User: My target is a DUF2513 domain-containing protein, and I have a 91-residue minibinder for it.

Target sequence: MRINIDYLKGLTGLFLESNQHFLTISELIESGYDITTGEGAFHALLLAEQGYISNLKNETGTPESIGLFVTRSGDFDYTNSKLRLTTDGMEFALSLDKDDVFERLKNLSNEPISVIKDVGVELLKGYAKKKFGLSV

Starting binder: MEEKLEKIKKLLKAFKKEMGEDNEDVKLAFKKFKKFKESDDLDKSLENLDNLIQFIRVAADQYEDDEEVQGILKEIRKILDEIFDILVASQ

In silico complex, binder last:
């Protein structure tokens, strides 16, 4: 399975749109981002492995740290964990949330997620420099 | 067997009392317990029981800072493991 940057934008975007400092897995499901599916788990686990999402105790990196576990049939199931964007996750989400940056990042869907994030952050810094008249 | 199932039911009600009936993990726990009890053969019973055991194990870690809730979930798991052993031995 390859990275779907549209999926990452939508999933991380839910955290940006929320007035809460967390989202539960059931809230993600209700918003159309069921992270127990094959595609959902693939992307959610990439975010956890990179440290872009965590539980409220800042634990991450494993399926169970974000409330996912594997059943006997090989499917994902969940406990209703409260999840947050980490600092790195916020940077990634904000880069995807800028339409011009997002459109450029879609050309990098075959790159590692860390490369996509690094490029996105650099592009976002460029737009910030233009907006505030910074040339450094 | 029936005594163990009644103990689990009482513990699930205690979990519900502590967290509220609208808590999603409470709803999931009752749903999985019902699915286990309604299983119509041994293979399905073992599968649904294992899914419930794994759910309870992961949930207990999520509530580790709540001594009352964690205690309830750990006791449920203990009884579920005993039931699992009984079913395996009955094969």
């Amino acid at each position: 399975m390859r990275i779907n940057i549209d999926y990452l934008k939508g999933l991380t975007g839910l955290f940006l749109e929320s007035n809460q400092h967390f989202l539960t897995i059931s809230e993600l499901i209700e918003s159309g981002y069921d992270i127990t599916t094959g595609e959902g788990a693939f992307h959610a686990l990439l975010l956890a492995e990179q440290g872009y999402i965590s539980n409220l105790k800042n634990e991450t990196g494993t399926p169970e740290s974000i409330g996912l576990f594997v059943t006997r049939s090989g499917d994902f199931d969940y406990t209703n964990s409260k999840l947050r964007l980490t600092t790195d996750g916020m940077e990634f989400a904000l880069s995807l949330d800028k339409d011009d940056v997002f459109e450029r990042l879609k050309n990098l869907s075959n790159e590692p997620i860390s490369v996509i994030k690094d490029v996105g952050v650099e592009l976002l810094k460029g737009y910030a420099k233009k907006k505030f008249g910074l040339s450094v | 067997m029936e005594e163990k199932l009644e103990k689990i039911k009482k513990l699930l009600k205690a979990f519900k009392k502590e967290m509220g009936e609208d808590n999603e993990d409470v709803k999931l726990a009752f749903k999985k317990f019902k699915k286990f009890k309604e299983s119509d053969d041994l293979d399905k019973s073992l599968e649904n029981l294992d899914n419930l055991i794994q759910f309870i194990r992961v949930a207990a870690d999520q509530y580790e800072d709540d001594e009352e809730v964690q205690g309830i979930l750990k006791e449920i798991r203990k009884i579920l493991d005993e039931i699992f052993d009984i079913l395996v031995a009955s094969q």

Where does the binder sit?

Advisor: Its second and third helices lie against the target's strands and loops, around Phe69, Tyr78, Thr79 and Asn80. The target's Lys57, Glu64, Arg72 and Asp77 add charges to the site. All structures and binding outcomes here are computed, not measured.

User: Call the best design so far the parent sequence. Is the step Lys32→Asn with Phe84→Tyr likely to hurt the interaction?

Advisor: Yes, it is predicted to hurt. Binder Lys32 forms a salt bridge with target Asp77, which the shorter, neutral asparagine hardly reaches. Either ring at position 84 only grazes target Arg72, so the lost bridge is the likelier cause.

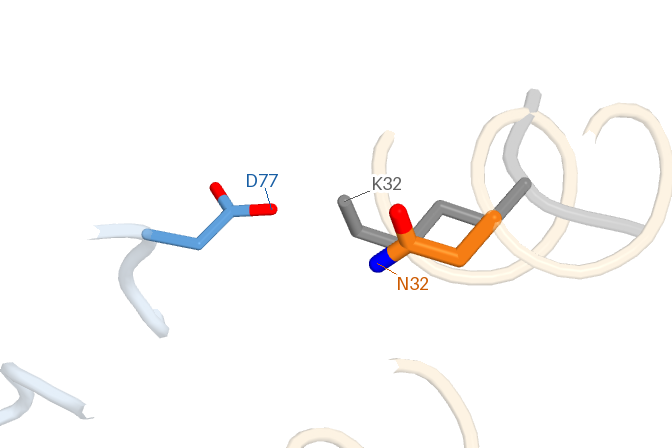
Lys32→Asn beside target Asp77, with the old side chain gray, the new one orange and the target blue. Each close-up shows one of several predicted models, with close polar atoms joined by dashes; only those that persist from model to model count as bonds in the text.

User: Is Leu46→Ser with Asp65→Ser favourable or unfavourable?

Advisor: Neither; it looks neutral in the prediction, so the parent sequence stays. Position 46 skims target Arg72 before and after. The binder's loop loses the salt bridge from Asp65 to target Lys57, which suggests that pairing is dispensable.

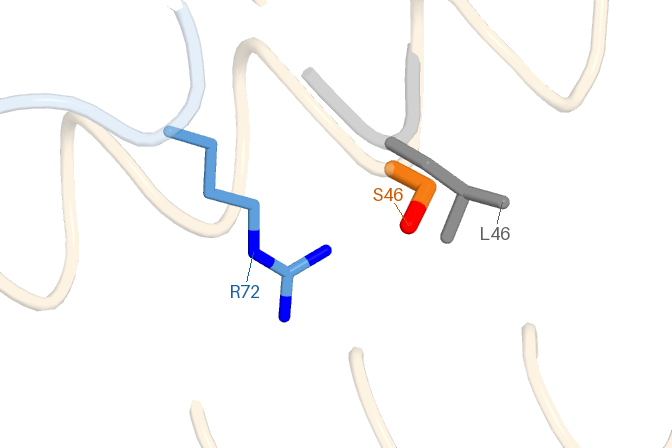
Leu46→Ser near target Arg72.

User: Does Lys32→Asp with Gln62→Arg leave the target bound more firmly?

Advisor: No, far less firmly, by prediction. The parent sequence pairs Lys32 with target Asp77 and hydrogen-bonds Gln62 to target Thr79, but this variant cannot be placed reliably. Facing acids may repel, and the long arginine may fit poorly.

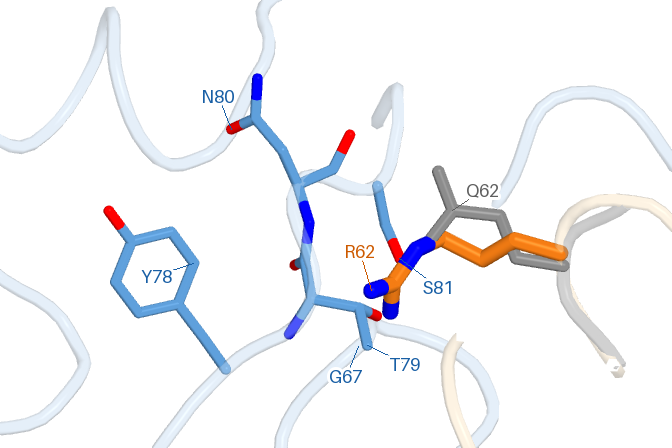
Gln62→Arg laid onto the parent sequence's pose, near target Thr79, Asn80 and Ser81.

User: How would binding shift with Lys32→Arg and Asp65→Gln?

Advisor: It is expected to weaken sharply. Arginine keeps the salt bridge to target Asp77, while glutamine loses the one to target Lys57. Serine gave up that same bridge harmlessly, so the contacts don't explain this drop.

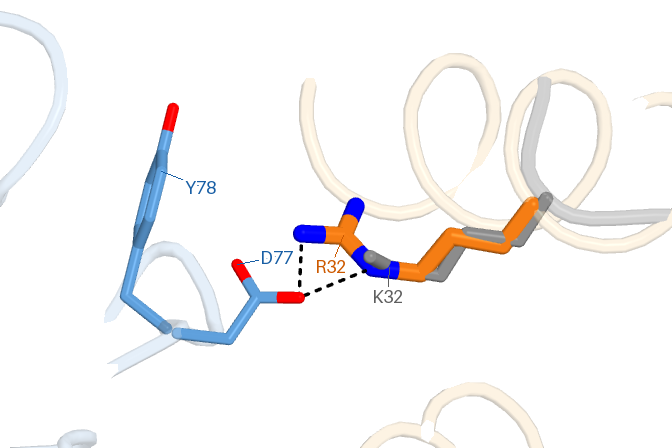
Lys32→Arg with target Asp77 and Tyr78.

User: Does Leu46→Phe with Asn51→Asp damage the interface?

Advisor: Yes, predicted binding suffers. Position 46 still only brushes target Arg72, and position 51 still rests on target Thr71. The contacts show no clear cause, though partly burying a new charge could be costly.

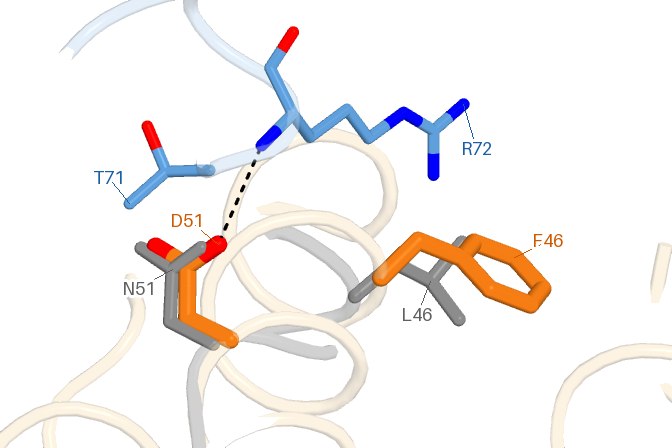
Asn51→Asp and Leu46→Phe with target Thr71 and Arg72.

User: Rate Phe55→Tyr with Glu64→Gln as positive, negative or null for affinity.

Advisor: Strongly negative, in the prediction. Binder Phe55 lies against target Phe69 and Thr79, and binder Glu64 pairs with target Lys57. After the swaps, no dependable arrangement emerges. The added hydroxyl may crowd a snug patch, or the lost charge may matter.

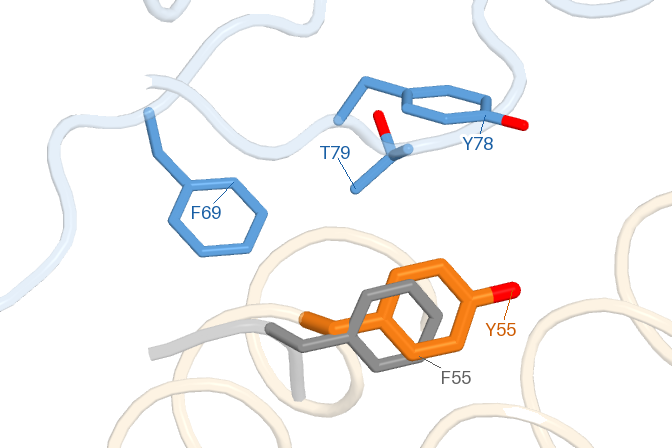
Phe55→Tyr among target Phe69, Tyr78 and Thr79.

User: Is Asp25→Tyr with Asp65→Leu likely to hurt?

Advisor: Yes, it is predicted to hurt badly, leaving the binder's position uncertain. Binder Asp25 sits against target Asn80 and hydrogen-bonds to its backbone, a job a bulky ring may not manage. Asp65's bridge to target Lys57 seems a weaker suspect, given the serine result.

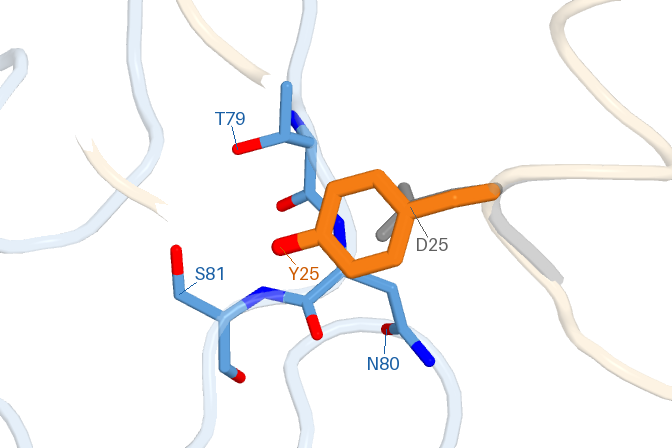
Asp25→Tyr laid onto the parent sequence's pose, near target Thr79, Asn80 and Ser81.

User: State whether Asp50→Ala with Phe84→Pro is favourable or unfavourable.

Advisor: Very unfavourable, as modelled, with no trustworthy complex. In the parent sequence, Asp50 leans on target Arg72 and Phe84 grazes it. Alanine removes an acid beside that positive charge, and proline may disrupt the binder's fourth helix.

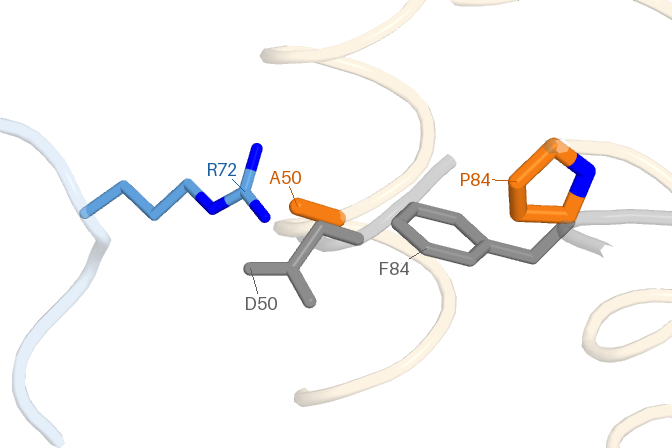
Asp50→Ala and Phe84→Pro around target Arg72.

User: I'm curious whether Glu24→Lys with Lys32→Glu holds the target more firmly.

Advisor: No, the computed hold is far weaker, and the binder finds no clear seat. Binder Glu24 ordinarily touches target Ser26 and Asn80 and hydrogen-bonds to target Tyr78. Reversing Lys32's charge may turn its attraction to target Asp77 into repulsion, though this step cannot separate the swaps.

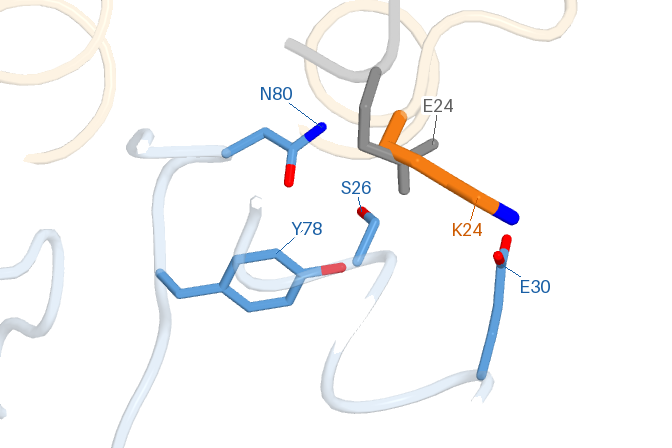
Glu24→Lys with target Ser26, Glu30, Tyr78 and Asn80.

User: How would binding shift if the binder took on Lys32→Leu and Gln54→Asn?

Advisor: It is predicted to weaken greatly, with no reliable placement. Leucine cannot form the salt bridge to target Asp77, and asparagine may be too short to lie on target Phe69 as Gln54 does.

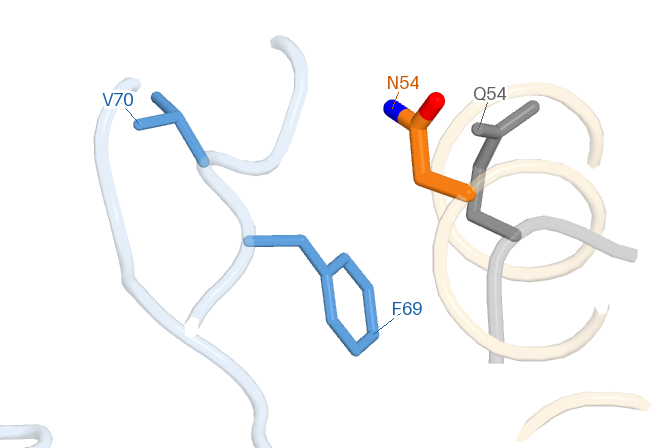
Gln54→Asn beside target Phe69 and Val70.

User: Can you tell me whether Phe36→Tyr with Val58→Leu damages the interface?

Advisor: No, modelled binding benefits, and both swaps enter the parent sequence. Leu58 keeps valine's contacts with target Glu64 and Thr79, and meets target Gly67 instead of Phe69. The larger side chain may fill that space better, while position 36 has no lasting contact either way. Elsewhere, binder Glu47 gains contacts with target Arg72 and Ser73, and binder Asp61 no longer sits near the like charge of target Glu64.

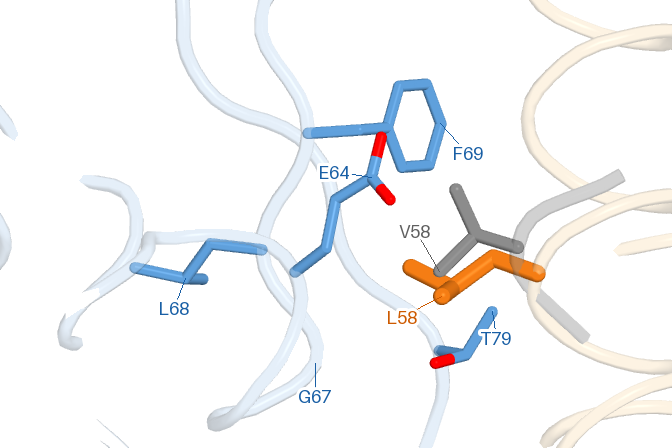
Val58→Leu among target Glu64, Gly67, Phe69 and Thr79.

User: How do you rate Lys16→Glu with Gln54→Lys for affinity?

Advisor: Positive, by prediction, and both are carried forward. Lys54, like the glutamine, lies on target Phe69 and hydrogen-bonds to target Val70's backbone. Position 16 makes no steady contact. Binder Gln62 gains a hydrogen bond to target Asn80's backbone, while binder Arg57 loses its bridge to target Glu64, so the source of the gain is unclear.

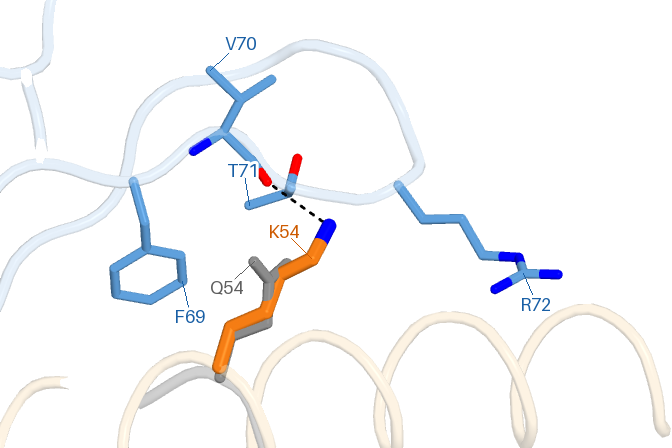
Gln54→Lys with target Phe69, Val70, Thr71 and Arg72.

User: Would Ala59→Glu with Phe84→His hurt the interaction?

Advisor: Yes, the predicted harm is large. Glu59 presses on target Thr79, which alanine scarcely meets, and His84 loses the faint contact with target Arg72. Binder Glu47, Phe55 and Gln62 lose contacts with target Ser73, Tyr78 and Thr79, respectively. A larger, charged residue may wedge the surfaces apart.

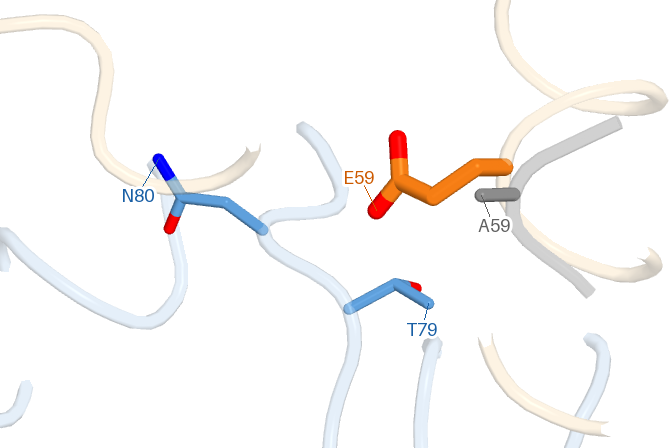
Ala59→Glu beside target Thr79 and Asn80.

User: Is Glu24→Thr with Glu47→Asn favourable or unfavourable?

Advisor: Neither; it computes as neutral and is not kept. Thr24 retains contact with target Asn80 but not Ser26. Asn47 stays against target Arg72 and hydrogen-bonds to it instead of target Ser73, plausibly an even trade.

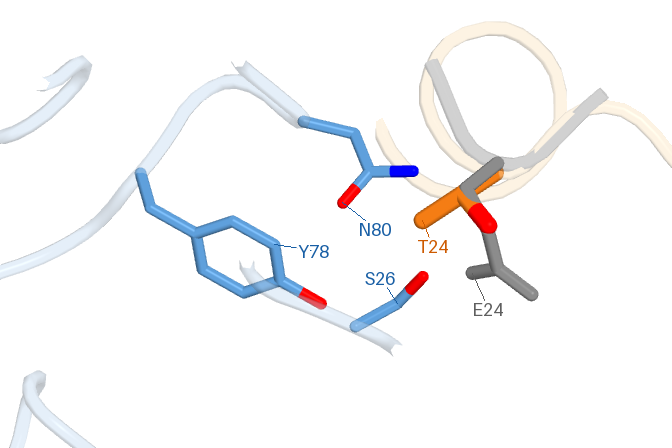
Glu24→Thr with target Ser26, Tyr78 and Asn80.

User: Does Glu24→Lys with Leu46→Ile bind more firmly than the parent sequence?

Advisor: No, about as firmly in the prediction, so neither is kept. Lys24 touches target Ser26 and Asn80 as glutamate does, and Ile46 rests more fully on target Arg72. Tolerance of lysine here points toward Lys32→Glu as the trouble in the earlier double charge reversal.

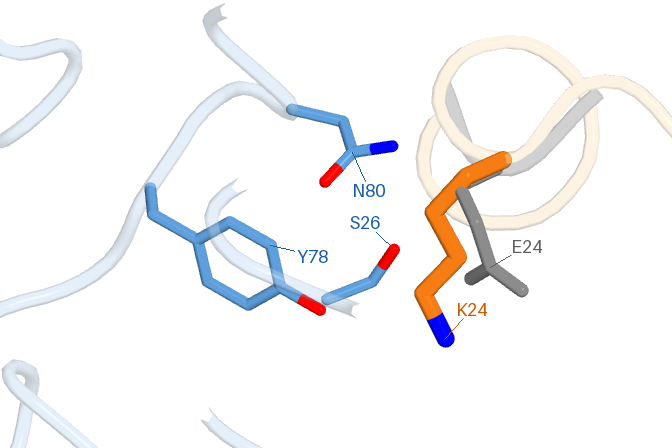
Glu24→Lys near target Ser26, Tyr78 and Asn80.

User: How would binding shift with Leu46→Ser and Asp65→Glu?

Advisor: It is not expected to shift, and the parent sequence stands. Ser46 turns a glancing contact with target Arg72 into a hydrogen bond, and binder Asp50 gains a salt bridge there. Position 65 releases target Lys57, and binder Glu47 releases target Arg72 and Ser73, so gains and losses may cancel.

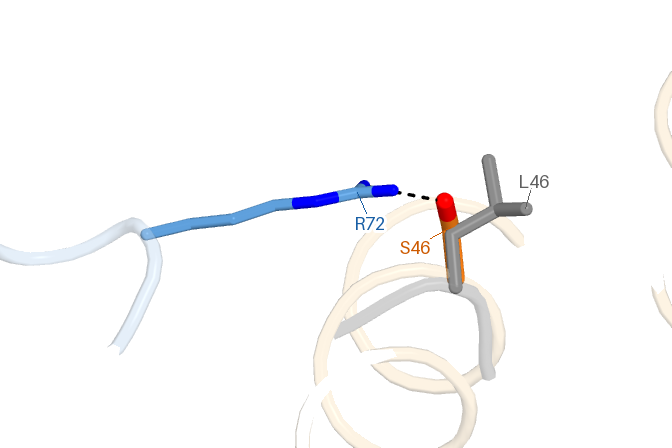
Leu46→Ser beside target Arg72.

User: Does Glu24→Thr with Gln62→Asn damage the interface?

Advisor: No, predicted binding benefits, and both join the parent sequence. Thr24 leaves target Ser26 but hydrogen-bonds to target Asn80. Asn62 bonds to target Ser81 instead of Thr79 and Asn80, and binder Ala59 settles onto target Thr79. Shorter side chains may allow a closer fit, though neither swap is tested alone.

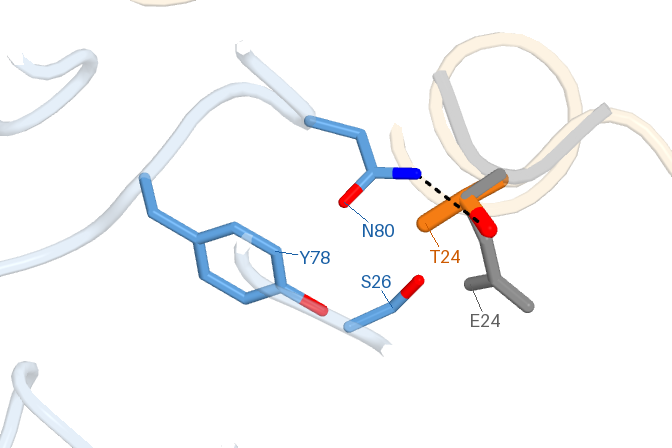
Glu24→Thr near target Ser26, Tyr78 and Asn80.

User: Rate Lys54→Tyr with Ala59→His as positive, negative or null.

Advisor: Strongly negative, as computed, with no convincing bound arrangement. Tyrosine may not reproduce Lys54's contacts with target Phe69 and Val70. Histidine, like glutamate earlier, may be too large where Ala59 meets target Thr79.

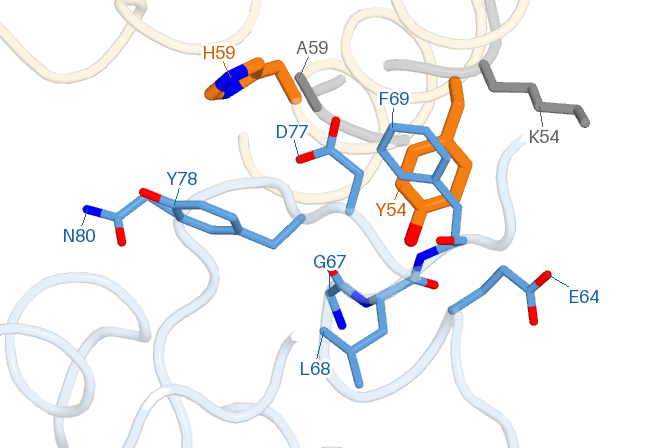
Lys54→Tyr and Ala59→His laid onto the parent sequence's pose, near target Phe69, Tyr78 and Asn80.

User: Which design comes out best, and what does this target want?

Advisor: The best carries Lys16→Glu, Glu24→Thr, Phe36→Tyr, Gln54→Lys, Val58→Leu and Gln62→Asn. It is predicted to bind far better than the start, with a confidently modelled interface.

Final binder: MEEKLEKIKKLLKAFEKEMGEDNTDVKLAFKKFKKYKESDDLDKSLENLDNLIKFIRLAADNYEDDEEVQGILKEIRKILDEIFDILVASQ

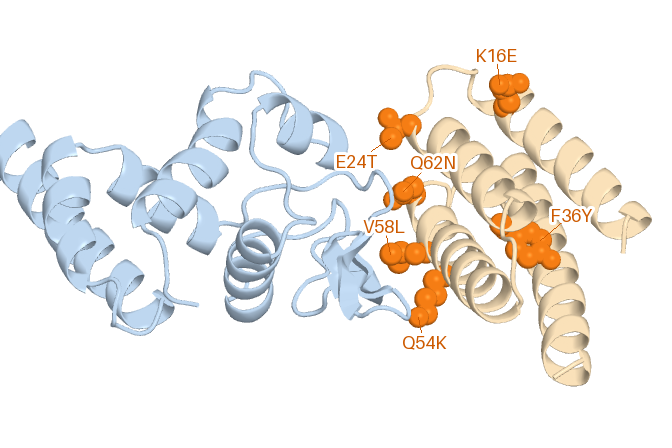
The final complex, with the target pale blue, the binder pale orange and the changed side chains as orange spheres.

The predictions favour a hydrophobic centre on the binder's third helix: Phe55 against target Phe69, Tyr78 and Thr79, Leu58 beside it, and a small Ala59. Around that centre they favour hydrogen bonds, from compact Thr24 and Asp25 to target Asn80, Asn62 to target Ser81, and Asn51 and Lys54 to the target's backbone. Binder Lys32 and Glu64 supply charges opposite target Asp77 and Lys57. Binder positions 24, 46, 47 and 65 tolerate some variation.

Because swaps come in pairs, the cautions are inferences. The predictions disfavour replacing Lys32, even with arginine, adding bulk at 25, 59 or 62, and placing an acid at 51, asparagine or tyrosine at 54, tyrosine at 55, or proline in the fourth helix.